# Mutating a helical minibinder against a RelE/ParE family protein

The target was a plasmid stabilization system protein from Capnocytophaga, a member of the RelE/ParE family.

Target sequence: MEIIWSKGAIRSLNATLKYWIKHNKSDAYSKKLYKMVSDELSNLSEKIESKVLVPFFEPDKILIDKKYSIFYKVNWENNELLIVRFWDNRRNPANLKLKIKEL

The starting design, an 87-residue minibinder: SRRRRLRRIIKKRVQKLFGGPLSPEMDSVVDDLIDVMFDVKDGELSPKEGLRELKKIAGKIKKLKNPKEKRIAEELHKEAAELLEAQ

Modelled complex:
């Protein structure tokens, strides 16, 4: 299925990648993180497409490296996977709730 | 309704796997599987009660005459059981 990123989710991912480049003085972890994100979303897309009954119990998020959550929605009519939010799990949960309401 | 929308989506996915319209017997099997999954999702059945209902549907699957439909129904039954066991 086609993977579509919301503007907010892309901005959050890019901000995280830039933070680690600056913090580490290297792009090594940011390259690794980007690949983990890409691989996990490809795996999610394949899982959703390969199963018939997943629509009953689909999760709204997945974990990346135990540190990040990717929140998503599925448009079953258009076969689209919408990436709604990229979130650092070490941040205050109250801030996550406020950002979801703004969407 | 969301129940009607999900039923439509799931039947379309089953028809794609089969490569065409389903026999009335297979369509009934798919509806029975869908109804158990809805009843568990909506809290009308526990996952354990849902697994017991799936066992009743297995007998109906065994009576399907089309080998391709029977194979697909068996895979759906396995998928349903795995999803309920994960709950």
């Amino acid at each position: 299925m086609e993977i579509i990123w919301s503007k907010g989710a892309i901005r959050s991912l890019n901000a995280t990648l830039k933070y680690w480049i600056k913090h580490n003085k290297s792009d090594a972890y940011s390259k690794k993180l980007y690949k983990m994100v890409s691989d996990e979303l490809s795996n999610l897309s394949e899982k959703i497409e390969s199963k018939v009954l997943v629509p009953f119990f689909e999760p709204d998020k997945i974990l990346i490296d135990k540190k990040y959550s990717i929140f998503y929605k599925v448009n079953w009519e258009n076969n689209e996977l919408l990436i709604v939010r990229f979130w650092d799990n070490r941040r205050n949960p109250a801030n996550l709730k406020l950002k979801i309401k703004e969407l | 309704s969301r129940r009607r929308r999900l039923r439509r989506i799931i039947k379309k996915r089953v028809q794609k796997l089969f490569g065409g319209p389903l026999s009335p017997e297979m369509d009934s099997v798919v509806d029975d599987l869908i109804d158990v999954m809805f009843d568990v999702k909506d809290g009308e059945l526990s996952p354990k009660e849902g697994l017991r209902e799936l066992k009743k549907i297995a007998g109906k699957i065994k009576k399907l005459k089309n080998p391709k439909e029977k194979r697909i129904a068996e895979e759906l039954h396995k998928e349903a059981a795995e999803l309920l066991e994960a709950q």

The site ran through loops and helical turns from the target's I48 to E58, including the greasy stretch V52 to F57, and took in W76 and E77 nearby. The binder faced it with helices 1, 2 and 4.

All structures, gains, losses and ties here were computed rather than measured. Each variant was built on the working design, the best so far, and replaced it only by ranking better.

## F38I/K41R/E79D

The binder's F38 and K41 lay against target F56, with K41 also reaching F57 and hydrogen bonding to the F56 backbone. Binder E79 rested along target K51, V52 and L53, bonding to the backbone of the latter two.

This variant ranked worse and could not be placed reliably on the target. Aspartate keeps glutamate's charge but is a carbon shorter, so it may have fallen short of the backbone, though the other mutations could also have been responsible.

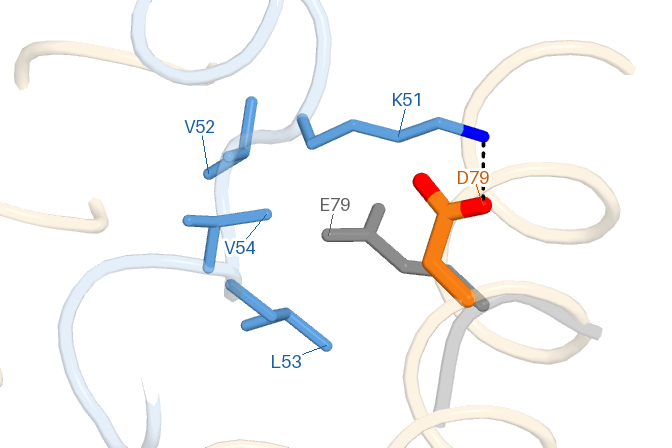
E79D beside target K51 to V54, with the old side chain gray, the new one orange and target residues blue. Here and below, any dashes link polar atoms that lie close in one sampled model; a bond that most other predictions lack is treated as absent in the text.

## R13V/L84K

Binder R13 hydrogen bonded to the backbone of target I48 and K51 and leaned on V52. Binder L84 touched target F57.

The ranking was essentially unchanged, so the working design stayed. V13 kept only the V52 contact, K84 had no consistent partner, and packing around target F56 and F57 rearranged. That repacking may have offset the lost hydrogen bonds.

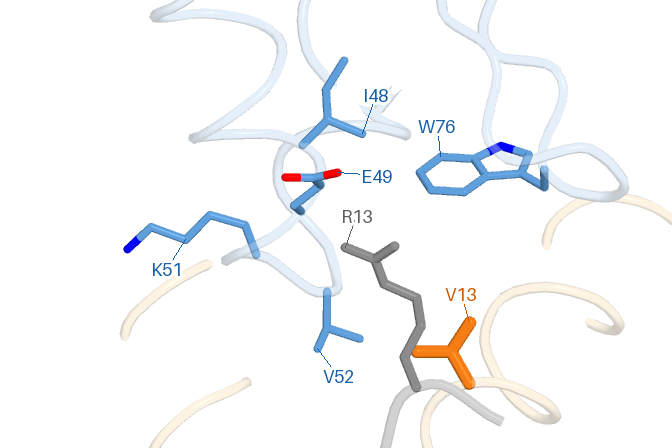
R13V near target I48, K51 and V52.

## I9W/M37L/A80F

In the binder, I9 sat against target W76, M37 covered F56 and F57, and A80 only grazed L53.

The combination was predicted to impair binding severely, and no dependable pose emerged. Two new aromatic rings may have crowded the interface or the binder's own core.

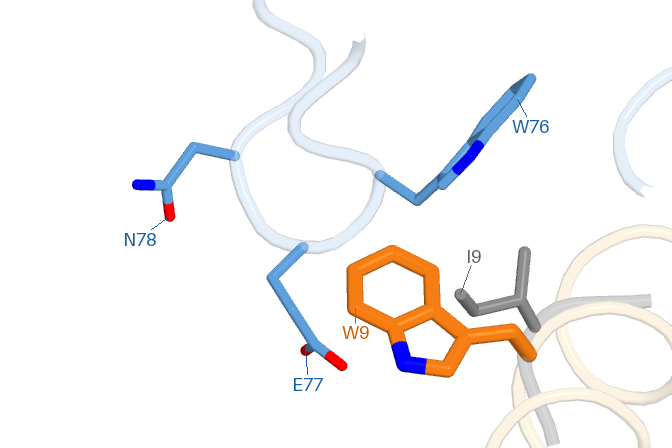
I9W near target W76 and E77, with the variant overlaid on the earlier design's pose.

## E79L/L83I

Binder E79 held the backbone of target V52 and L53, while its neighbor L83 nestled against L53 and F57.

The pair ranked worse, with an uncertain docking position. Leucine's side chain cannot hydrogen bond, a plausible cause, although branching at position 83 may also have disturbed the fit.

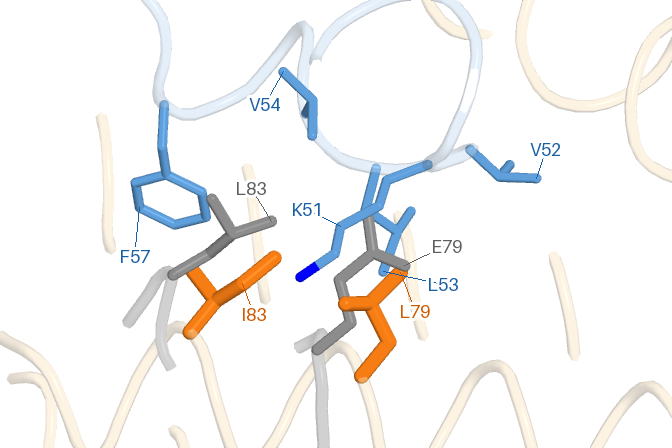
E79L/L83I alongside target K51 to V54 and F57.

## L6I

The binder's L6, on helix 1, rested on target P55.

This single mutation was expected to enhance affinity and entered the working design. I6 met target F56 instead. Binder I9 also picked up F56, F38 reached F57 and E79 reached V54, while I34 and M37 left F56 and R5 lost its salt bridge to target E77. Isoleucine is as greasy as leucine but branches nearer the backbone, a shape that seemingly suited this patch.

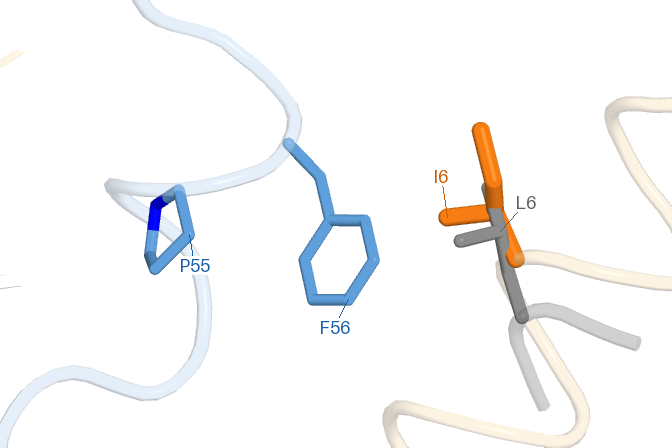
L6I next to target P55 and F56.

## F38N

Binder F38 now contacted target F57.

Replacing it with asparagine was predicted to impair binding. N38 merely brushed target F56, binder I9 left that ring, and E79 lost V54, despite new helix 1 contacts with target V52, P55 and E77. In this arrangement, the small amide probably could not replace the lost aromatic packing.

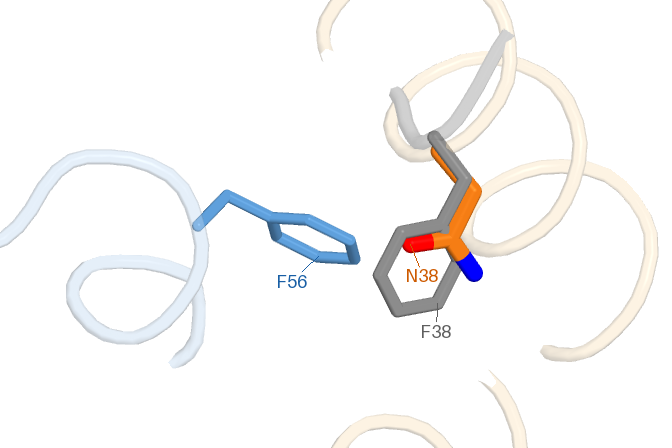
F38N near target F56, with the old binder overlaid on the new pose.

## F38L/L76Q/L83F

Binder F38 touched target F57, binder L76 touched V52, and L83 spanned L53, V54, F57 and E58.

The variant ranked worse. L38 kept its contact, and Q76 added a hydrogen bond to the target's L53 backbone, but F83 lost L53. Binder E79 also gave up its bonds to target V52 and L53, suggesting that the new glutamine was a poor substitute for them.

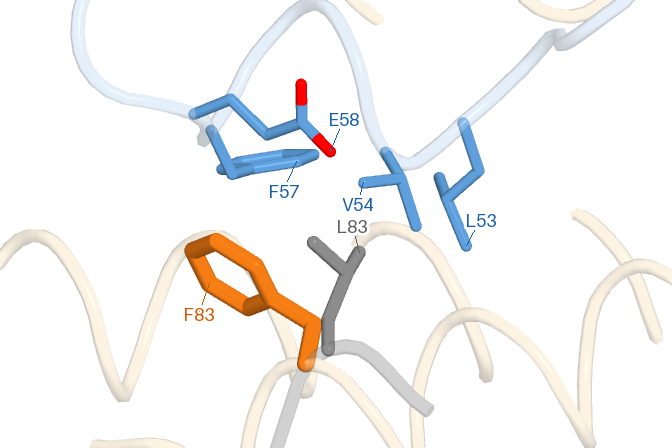
L83F among target L53, V54, F57 and E58.

## R13G/M37I/L83W

Binder R13 now bonded to the backbone of target I48, E49 and K51 and lay against W76. M37 met target F57, and L83 still spanned L53 to E58.

Affinity was expected to drop sharply, and the complex was not modelled with confidence. Glycine removes the side chain and tends to loosen helices, while tryptophan may have been too bulky at 83.

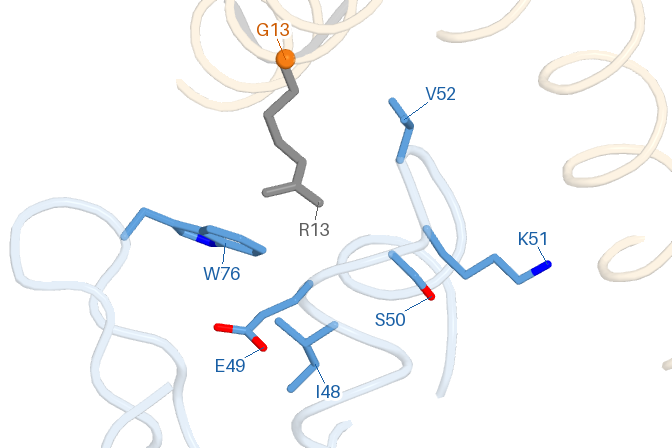
R13G near target I48 to V52 and W76, with the variant overlaid on the earlier design's pose.

## R13N/L76F

These mutations replaced the binder's backbone-bonding R13 and its L76, which leaned on target V52.

The result ranked far worse, without a trustworthy pose. Asparagine lacks arginine's reach, but valine had been tolerated there earlier, so asparagine's weak helix preference or the larger ring at 76 may have mattered too.

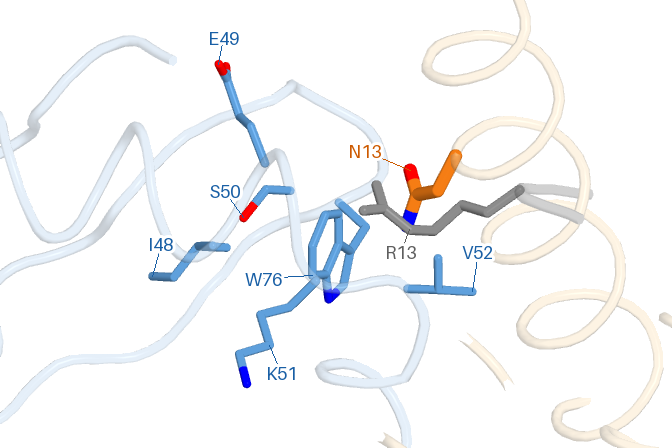
R13N facing target I48 to V52 and W76.

## K16R/L76M

Binder K16 had no lasting contact with the target, and L76 touched only V52.

Together, the mutations were predicted to improve binding, and both were kept. M76 reached target L53 as well as V52, and binder R13 gained F56, while R16 remained unengaged. Flexible methionine may have fitted the hydrophobic loop better, though it was not tested alone.

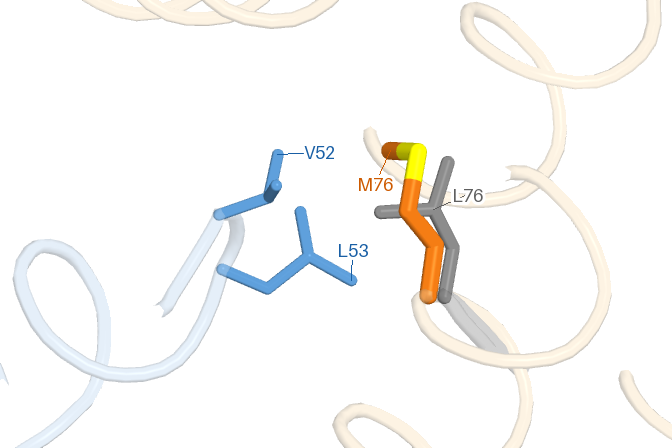
L76M against target V52 and L53.

## Q15R/F38N/M76V

Binder Q15 made no regular target contact, F38 lay on target F57, and M76 covered V52 and L53.

This trio ranked better and became the working design. The pose shifted: N38 settled on target F56, V76 retained V52 and L53, and R15 stayed free. Binder R5 gained target W76 and the E77 salt bridge, and I6 gained P55, while I9 and R13 left F56 and R13 also left W76. Since F38N alone had ranked worse, its effect apparently depended on the surrounding mutations and pose.

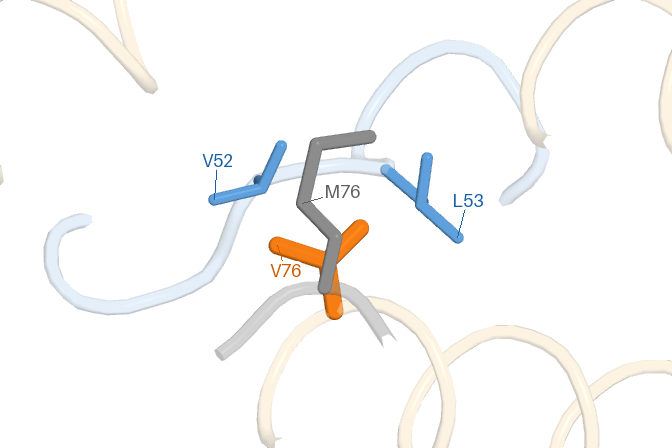
M76V beside target V52 and L53.

## I10L/M37R/V76P

Binder I10 fitted against target L53, P55 and F56. M37 touched F56, and binder V76 covered V52 and L53.

A large loss of affinity was predicted, and no convincing pose was found. Proline probably disrupted helix 4, and arginine brought charge to a greasy contact, either of which could have obscured the effect of I10L.

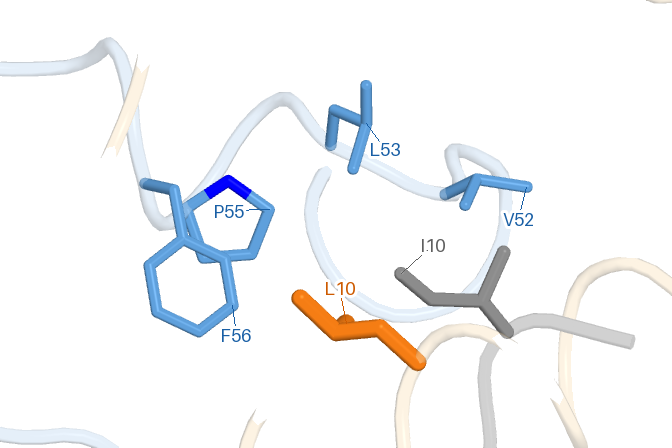
I10L near target L53, P55 and F56.

## R15E/R16A/V76L

Binder R15 had no fixed partner, but in the shifted pose R16 formed a salt bridge and a backbone hydrogen bond with target E49. Binder V76 contacted V52 and L53.

This variant ranked far worse. Neither E15 nor A16 engaged the target steadily, L76 kept only V52, and binder R5 and I6 lost target W76. Losing the grip on E49, and reversing a nearby positive charge, probably outweighed new contacts with V52 and F56.

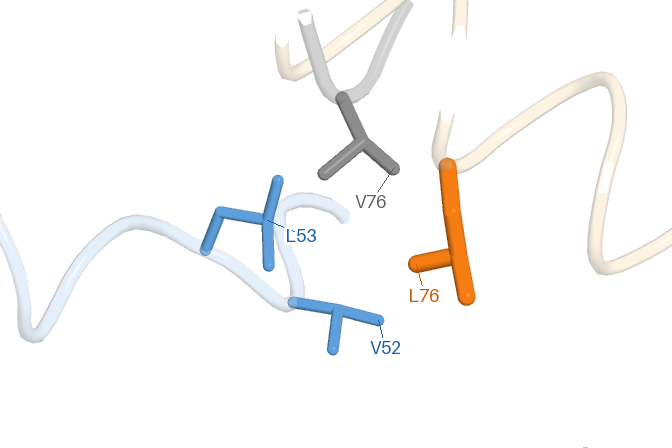
V76L next to target V52 and L53.

## I6V/R16L

Binder I6 touched target P55, F56 and W76, while R16 held E49.

The pair was expected to reduce affinity greatly. V6 preserved its predecessor's partners, but L16 let go of the target, and binder R5 lost W76. As with the alanine variant, the missing E49 interactions were the likeliest explanation, though valine may have packed less snugly.

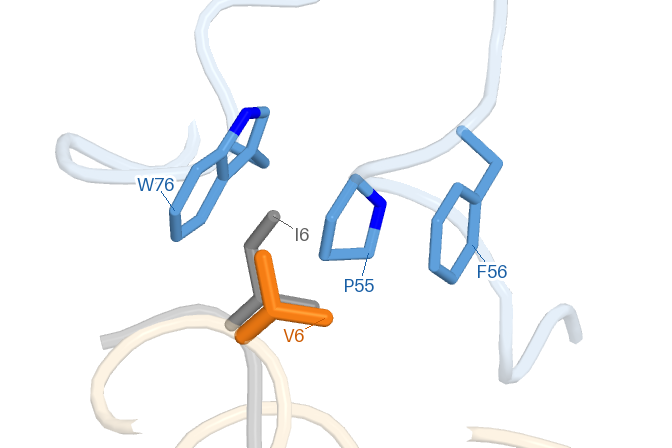
I6V among target P55, F56 and W76.

## R5E/R13L/E79V

Binder R5 lay on target W76 and paired with E77. R13 bonded to the backbone of target I48, E49 and K51, formed a salt bridge with E49, and touched V52 and V54. Binder E79 still held the V52 and L53 backbone.

Predicted binding deteriorated badly, leaving the pose unresolved. Glutamate at 5 would be expected to repel target E77, and neither leucine nor valine could supply the lost polar bonds.

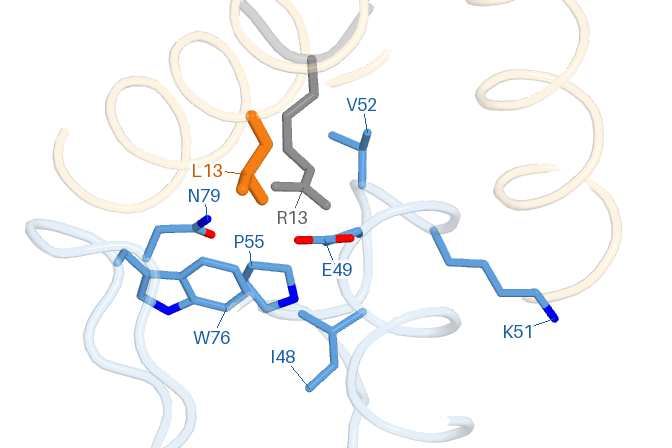
R13L near target I48, E49, K51 and V52.

## R13M/E79M

Binder R13 and E79 both combined packing with hydrogen bonds to the target backbone, between I48 and L53.

The double methionine ranked far worse and had no well-supported pose. Methionine offers length and flexibility without the charged tip, suggesting that packing alone could not serve at both positions.

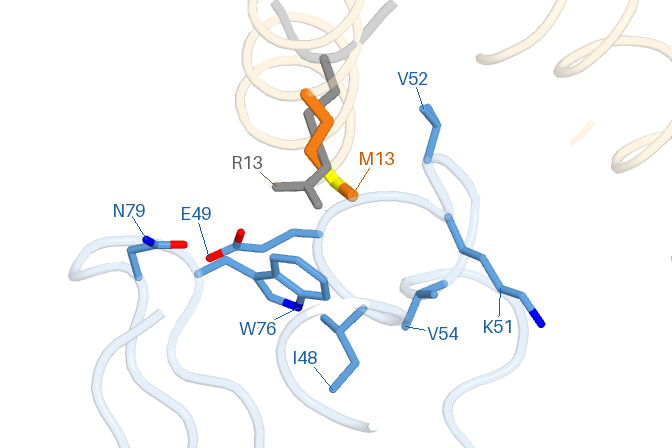
R13M near target I48, E49, K51, V52 and V54.

## The final design

The best design overall came from the Q15R/F38N/M76V variant. Relative to the start it carried L6I/Q15R/K16R/F38N/L76V and ranked far better, with a confidently predicted interface.

Final sequence: SRRRRIRRIIKKRVRRLFGGPLSPEMDSVVDDLIDVMNDVKDGELSPKEGLRELKKIAGKIKKLKNPKEKRIAEEVHKEAAELLEAQ

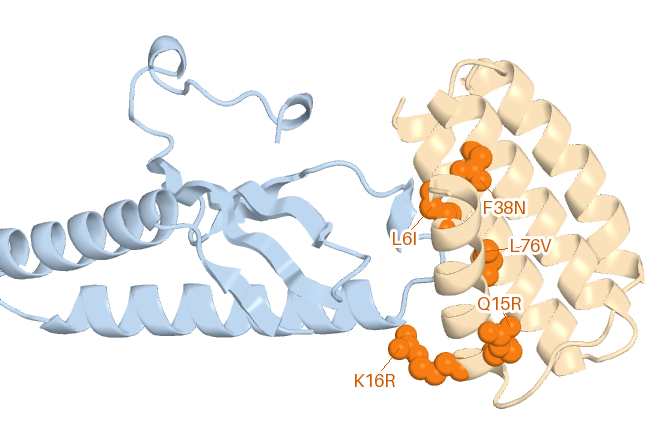
The final complex, with the target pale blue, the binder pale orange and side chains that differ from the start as orange spheres.

## What this target wants from a binder

The predictions favored moderately sized hydrophobic side chains over the target's V52 to F57 stretch and W76. Binder I6, I9, I10, V14, M37 and L83 supplied these, along with valine or methionine at 76. Only L6I improved the ranking in isolation. Position 38 depended on context, with asparagine meeting target F56 in the final pose.

Around that patch, the models favored long, charged side chains: binder R5 for target E77, R13 and R16 for E49 and the adjoining backbone, and E79 for the backbone of V52 and L53. Every variant replacing E79 lost a reliable pose, although each carried other mutations. R13 was replaceable in one early variant, but all later attempts fared far worse.

The predictions argued against stripping out these polar contacts, placing acids near the target's glutamates, introducing bulky aromatics at binder positions 9, 76, 80 or 83, and putting glycine or proline into the interface helices. Those cautions came from combined mutations, so each remains an inference.